User: Which surface of the target does this nanobody cover? The target is an EfeO-type cupredoxin-like domain-containing protein from Nitrospira.

Target sequence: MRFPAAHRAIRSAGLCIGAGLLAACAAVSPGTDSVPTHHIQIQNGVTPQRLDVHVGDEIRWHNLRSEPVKISLLSHLSGSGVSCQTGFSSFGSLDDTATIPPNGYVSLCFSQAGSIQYNVWLNLDDPLRSMTPTARIVVSTRPT

Starting nanobody: EVQLVESGGGLVQAGGSLRLSCVASGITVSTAVLAWYRQPPGNERDWVATIWKGETRYADSVKGRFTVSRDNAKNTLYLQMNSLEPEDTATYYCWDFFNSIWGQGTLVTVSS

A model of the two together, with the target as the first chain:
């Protein structure tokens, strides 16, 4: 299963009309980063263990440990169910696992509503004793 | 190519026992990190047990009733399930941690 190739959609432009000026486009708040990003922290466990998001939101898993960790989704990902990813691919195909480097992150955007459970292994040198409790992401449709 | 093939599922009455097998190819069971997961009907997969280097950990819901073992000569992982309850009804999967490979699963049905 593969991601659709490209969707580097760039923000639509806010147009700064600065006749002259510099009128301080800096005074205009750039509130055009419209896709919410939700952050999950991995250190001694996963926080939060339940995350509620909407379709299209970005979820980032941040590895706060000094060692790599591995995340495994308990649901099979399909290319039609995911609209963005970082770190969940192998040879151009979508995977349901990712290894997160120290102080790095991986991310997904889900394009379908549902519930996704996952585990994280905090120490790849001792996988038996380092699996976190099952955590959950609940993806809801946006209100129209 | 790594493959995991589960077998041994079936219908069993509550209180009964069943042994599942997971035959591996493309990996060596004695050095792998292998797990059993299960997916109850209409629910998501739940972790059951993990084995690595002769040590095993179990989910609380199965401790004392389920035992993981392996036969290195047959490259096979086993799950011995005793004192089965209707809540143990699920498709059981074997999973390889390092290659992130699932088997196709074997259905266990526990009738009351």
């Amino acid at each position: 299963m593969r991601f659709p190739a490209a969707h580097r959609a760039i923000r639509s432009a806010g147009l700064c009309i600065g006749a002259g000026l510099l009128a301080a486009c800096a005074a205009v708040s750039p509130g055009t980063d419209s896709v919410p990003t939700h952050h999950i922290q991995i250190q001694n466990g996963v926080t939060p263990q339940r995350l509620d998001v909407h379709v299209g939101d970005e979820i980032r898993w941040h590895n706060l440990r000094s060692e790599p960790v591995k995340i495994s989704l308990l649901s099979h990902l399909s290319g039609s169910g995911v609209s963005c990813q970082t770190g969940f691919s192998s040879f151009g195909s979508l995977d349901d696992t990712a290894t997160i480097p120290p102080n790095g992150y991986v991310s997904l955007c889900f394009s379908q509503a549902g519930s996704i459970q996952y585990n994280v292994w905090l120490n790849l040198d001792d996988p038996l004793r380092s699996m976190t409790p099952t955590a959950r992401i609940v993806v809801s449709t946006r209100p129209t | 190519e790594v493959q995991l093939v589960e077998s041994g599922g079936g219908l069993v009455q509550a209180g009964g026992s069943l042994r599942l097998s997971c035959v591996a190819s493309g990996i060596t069971v004695s050095t792998a990190v292998l797990a059993w997961y299960r997916q109850p009907p209409g629910n998501e997969r739940d972790w059951v047990a993990t084995i690595w280097k002769g040590e095993t950990r179990y989910a609380d819901s199965v401790k004392g009733r389920f035992t993981v073992s392996r036969d290195n000569a047959k490259n096979t992982l086993y799950l011995q399930m005793n004192s089965l309850e209707p809540e143990d009804t699920a498709t059981y999967y074997c999973w390889d941690f390092f290659n992130s490979i699932w088997g196709q699963g074997t259905l266990v049905t526990v009738s009351s």

Reply: It covers a patch of strands, including target K70, S72, T97 and W121, and neighbouring loop residues, chiefly between L124 and M131. All structures and outcomes here are computed, with no binding measurements behind them. Numbering runs sequentially along each chain and follows no antibody scheme. Each variant is compared with the template, meaning the best design so far.

User: Take V to I at binder position 33, in CDR1, with F to L at 97, in CDR3. V33 rests on target P127, while F97 contacts target K70, W121, L124 and P127 and makes a backbone hydrogen bond to K70. Is the pair beneficial, detrimental or neutral?

Reply: Detrimental to predicted binding, so the starting design remains the template. The variant has no reliable pose from which to read contacts. Leucine may cover this largely nonpolar patch less well than an aromatic ring, or the larger isoleucine may crowd it.

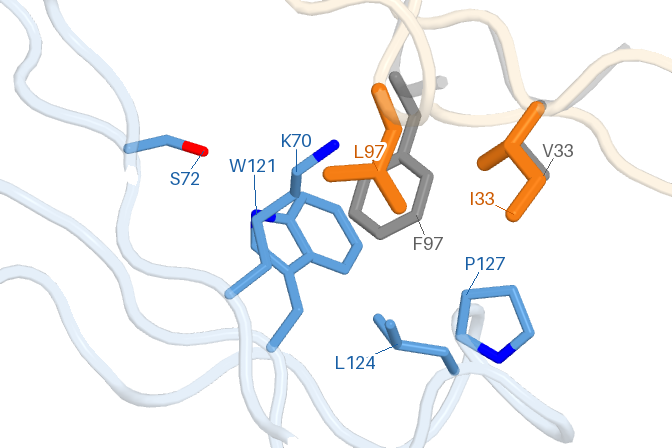
V33I and F97L, with old side chains in gray, new ones in orange, and target K70, S72, W121, L124 and P127 in blue. Each close-up shows one of several predicted models, with close polar atoms joined by dashes; the text goes by what most predictions agree on, which may be fewer bonds.

User: In CDR2, W52 lies against target D125 through L128, and E55 touches target L128 and forms a salt bridge with R129. How do W to K at position 52 and E to D at 55 look for binding?

Reply: Poor; predicted binding deteriorates, and neither is kept. The new contacts are uncertain. Lysine could complement the target's aspartates but lacks tryptophan's broad face, and the shorter acid at 55 may struggle to reach the arginine.

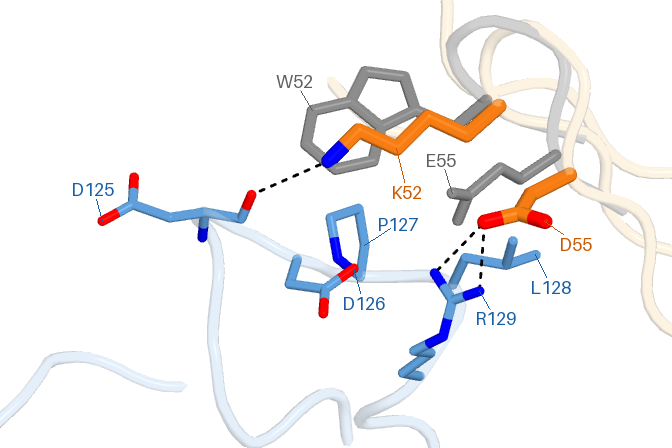
W52K and E55D beside target D125, D126, P127, L128 and R129.

User: I51 and T56, also in CDR2, only graze target L128. Do I to M at position 51 and T to S at 56 weaken or strengthen the grip?

Reply: They are predicted to strengthen it, and both enter the template. M51 and S56 still only graze that leucine, so their contacts do not explain the gain. Both mutations remove branching next to the backbone, which might let CDR2 settle more comfortably.

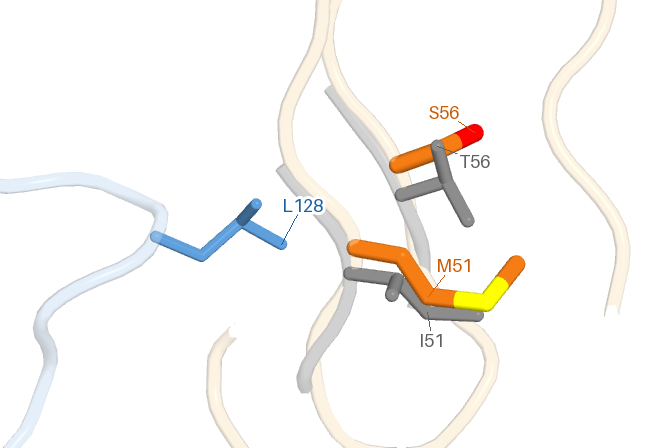
I51M and T56S near target L128.

User: Binder R57 in CDR2 now lies against target L128 and R129, close to the latter's positive charge. S100 in CDR3 hydrogen-bonds to target K70 and T97 and nestles against that threonine. Would you expect R to P at position 57 and S to F at 100 to destabilise the complex?

Reply: Yes, the modelled complex is greatly destabilised, and the template stands. No dependable arrangement emerges. Phenylalanine puts bulk where a small hydroxyl made hydrogen bonds, and proline restricts the backbone, so either could be responsible.

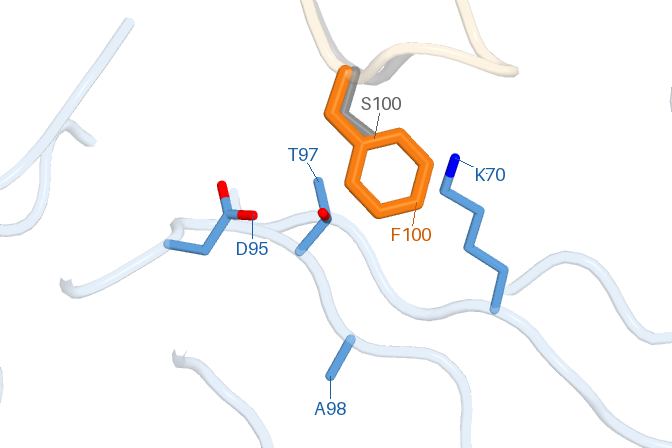
S100F overlaid on the template's pose, with target K70, D95, T97 and A98.

User: Choose a label for E to D at position 55 with S to N at 56: beneficial, detrimental or neutral. E55 pairs with target R129 and touches L128, which S56 just brushes.

Reply: Detrimental, by prediction, and both are dropped. The binder's placement is unclear. Aspartate keeps the charge, so reach may matter at 55, although asparagine could also disturb the loop.

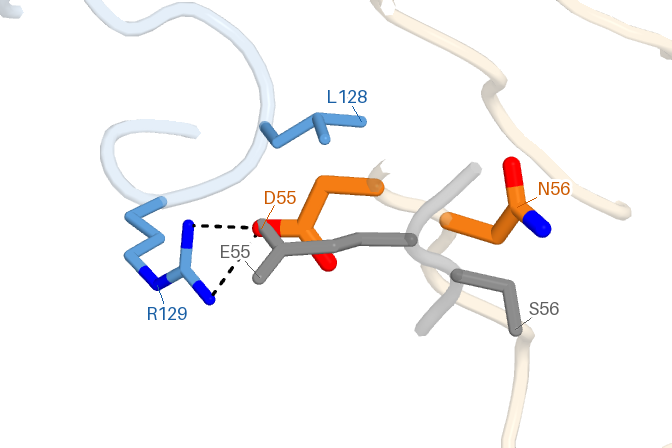
E55D and S56N with target L128 and R129.

User: How does E to P at position 55, with F to Y at 98 in CDR3, look for binding? E55 supplies the salt bridge to target R129, while F98 has only a glancing contact with target K70.

Reply: Very poor; computed binding deteriorates sharply, leaving the template as it is. There is no trustworthy pose, but proline cannot form a salt bridge and may distort CDR2. Tyrosine's share of the loss cannot be separated out.

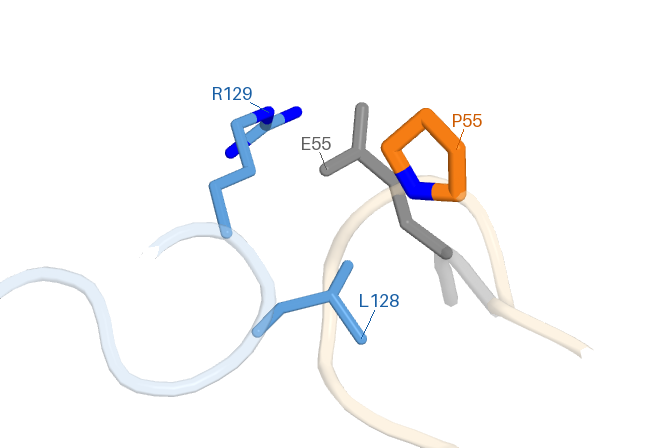
E55P overlaid on the template's pose, beside target L128 and R129.

User: W52 in the template covers target D126, P127 and L128, while its neighbour K53 has no consistent partner on the target. Do W to R at position 52 and K to G at 53 weaken or strengthen the grip?

Reply: They weaken the predicted grip and are set aside. The contacts are unresolved. As with lysine, a positive charge at 52 may not repay the loss of aromatic packing, and glycine may also loosen the loop.

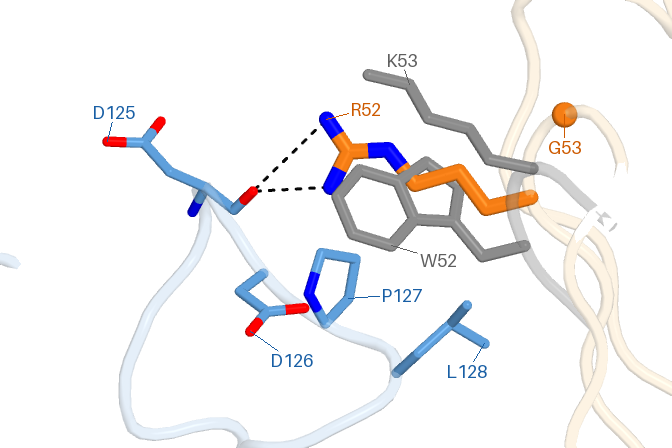
W52R and K53G with target D125, D126, P127 and L128.

User: T50 and E55 of CDR2 both press against target L128, with E55 also reaching R129. Would you expect T to Y at position 50 and E to D at 55 to destabilise the complex?

Reply: Yes, severe destabilisation is predicted, with no clear binding geometry, so neither carries forward. The loss exceeds those of the other variants with D55. That suggests tyrosine is too large beside the target's leucine, though the differing partner mutations prevent a clean comparison.

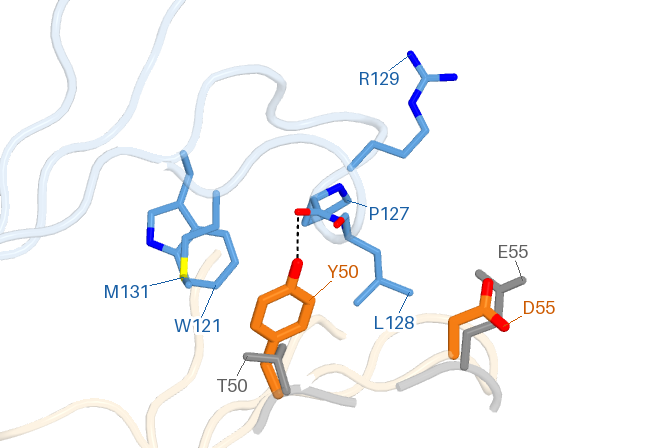
T50Y and E55D among target W121, P127, L128, R129 and M131.

User: Consider R to W at position 57 with F to L at 98. R57 leans on target L128 and R129, and F98 skims target K70. Beneficial, detrimental or neutral?

Reply: Strongly detrimental in the prediction, so the template is unchanged. The variant cannot be placed with confidence. Removing a positive charge near the target's arginine sounds helpful, but a rigid ring may fit poorly where a flexible chain lay. F98 might also support the shape of CDR3.

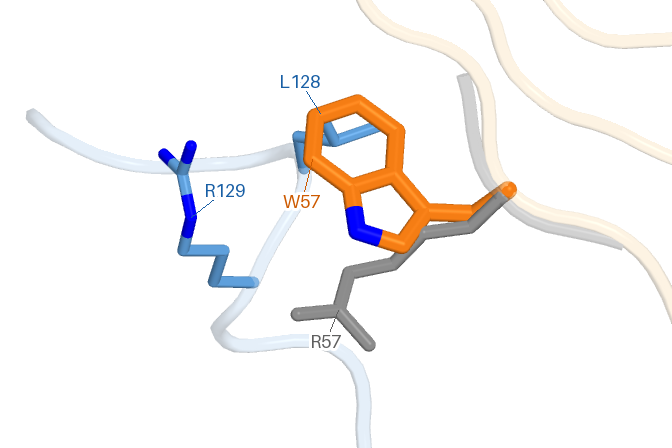
R57W overlaid on the template's pose, next to target L128 and R129.

User: How does M back to I at position 51, with W to R at 52, look for binding? M51 grazes target L128, and W52 spans target D126 to L128.

Reply: Poor; modelled binding deteriorates, so M51 and W52 stay. I51 still grazes the leucine, while R52 hydrogen-bonds to the backbone of target D125 and forms a salt bridge with D126. The packing against target P127 and L128 is gone, however. Polar contacts must compete with water and may be worth less here than the ring's coverage, although reversing the mutation at 51 could contribute too.

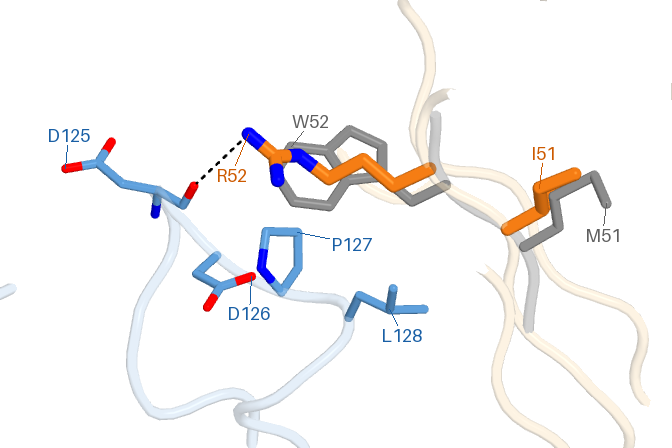
M51I and W52R beside target D125, D126, P127 and L128.

User: E55 contacts target L128 and R129, and S100 hydrogen-bonds to target K70 and T97. Do E to M at position 55 and S to T at 100 weaken or strengthen the grip?

Reply: They are expected to weaken it greatly, and neither is adopted. No convincing pose is available. Methionine offers length without the charge for a salt bridge, while threonine keeps a hydroxyl but adds a methyl group that may not fit.

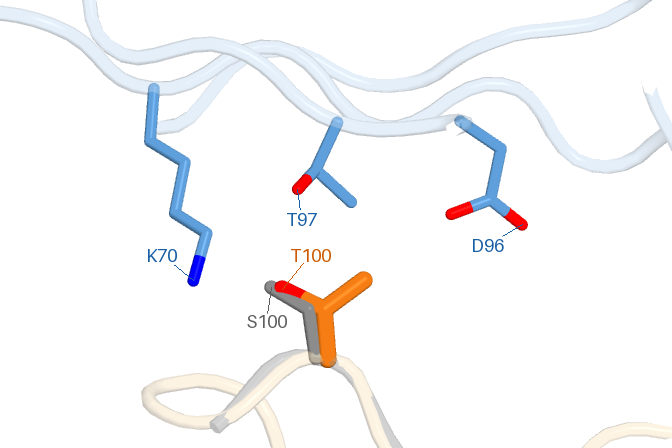
S100T overlaid on the template's pose, with target K70, D96 and T97.

User: Would you expect R to W at position 57 and S to N at 100 to destabilise the complex? R57 sits against target L128 and R129, and S100 bonds to target K70 and T97.

Reply: Yes, the computed complex is far less stable, and the template holds. The new contacts cannot be assigned. Asparagine may place its hydrogen-bonding groups too far out, but tryptophan at 57 also features in an earlier large loss and could account for this one.

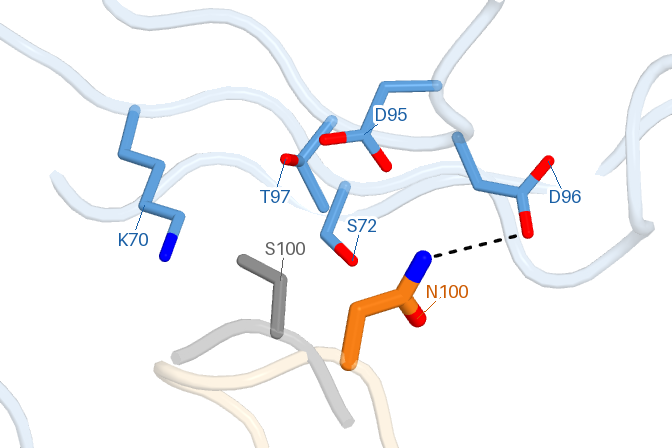
S100N near target K70, S72, D95, D96 and T97.

User: T50 and R57 both touch target L128, and R57 also meets target R129. Which label fits T to N at position 50 with R to N at 57: beneficial, detrimental or neutral?

Reply: Detrimental is the prediction, so both are discarded. With the pose in doubt, one possible reason is that two short amides offer the target's leucine less nonpolar surface than threonine's methyl group and arginine's long stem.

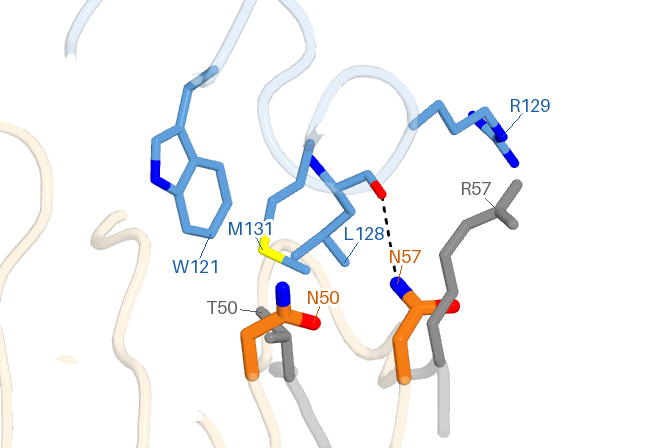
T50N and R57N with target W121, L128, R129 and M131.

User: V33 rests on target P127. F97 in the template contacts target K70, W121 and P127, with a backbone hydrogen bond to K70. How do V to A at position 33 and F to W at 97 look for binding?

Reply: Very promising: predicted binding improves greatly, and both join the template. A33 still touches target P127. W97 keeps the hydrogen bond and the packing partners, and also reaches target L124, a contact that phenylalanine makes in the starting design but lacks in the preceding template. The larger ring probably fills this patch better, perhaps with alanine making room. That fits the loss with the opposite size changes, I33 and L97, though neither mutation can be credited alone.

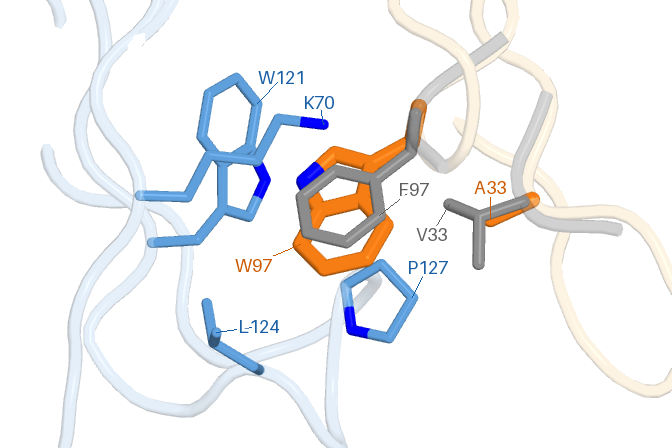
V33A and F97W against target K70, W121, L124 and P127.

User: S56 brushes target L128, while R57 lies along target L128 and the like-charged R129. Do S to R at position 56 and R to Q at 57 weaken or strengthen the grip?

Reply: They weaken the modelled grip drastically and are not retained. The geometry is uncertain. Glutamine may lose some of arginine's packing, and a bulky positive residue at 56 could disturb CDR2 or the neighbouring salt bridge.

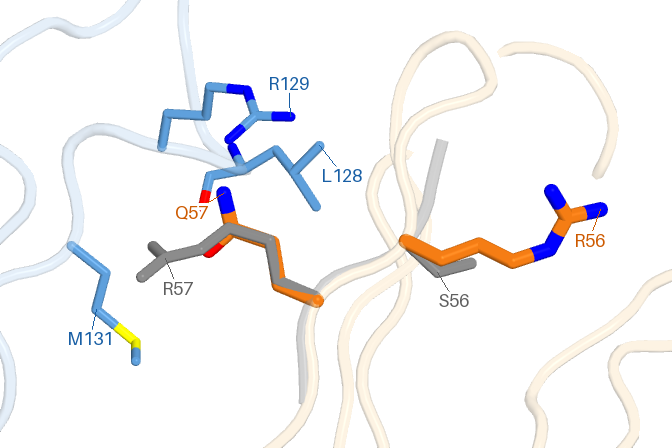
S56R and R57Q overlaid on the template's pose, with target L128, R129 and M131.

User: Which design comes out best overall?

Reply: The one carrying V to A at position 33, I to M at 51, T to S at 56 and F to W at 97. It is predicted to bind far better than the start, and its interface is modelled with confidence.

Final sequence: EVQLVESGGGLVQAGGSLRLSCVASGITVSTAALAWYRQPPGNERDWVATMWKGESRYADSVKGRFTVSRDNAKNTLYLQMNSLEPEDTATYYCWDWFNSIWGQGTLVTVSS

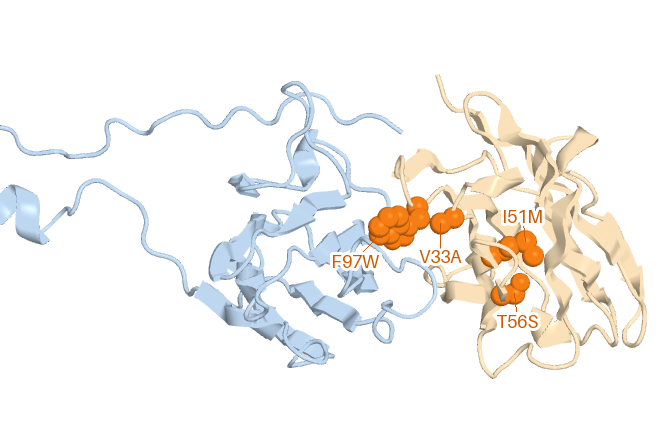
The whole final complex, with the target in pale blue, the binder in pale orange and the side chains that differ from the start as orange spheres.

User: What does this target want from a binder?

Reply: The predictions favor broad aromatic contacts around target W121 and P127. That means tryptophan at binder position 97, paired with a small alanine at 33, and tryptophan at 52 across the target's loop.

Around target L128 and R129, they favor a compact threonine at 50, glutamate's length and charge at 55, and arginine at 57 despite the nearby like charge. Binder M51 and S56 are favored together, perhaps indirectly. At 100, serine's small hydroxyl suits the site, hydrogen-bonding to target K70 and resting against T97 in the final model.

Binder Y37, E44, W47 and W95 complete the interface, meeting target L74 and N119, Q117, M131, and S72 and W121, respectively. No variant tests them.

The predictions argue against trading the ring at 52 for a positive charge, shrinking 97 while enlarging 33, shortening or neutralising 55, replacing R57, adding bulk at 50 or 100, and putting proline at 55 or 57. Because every variant changes two residues, each preference for a single position remains an inference.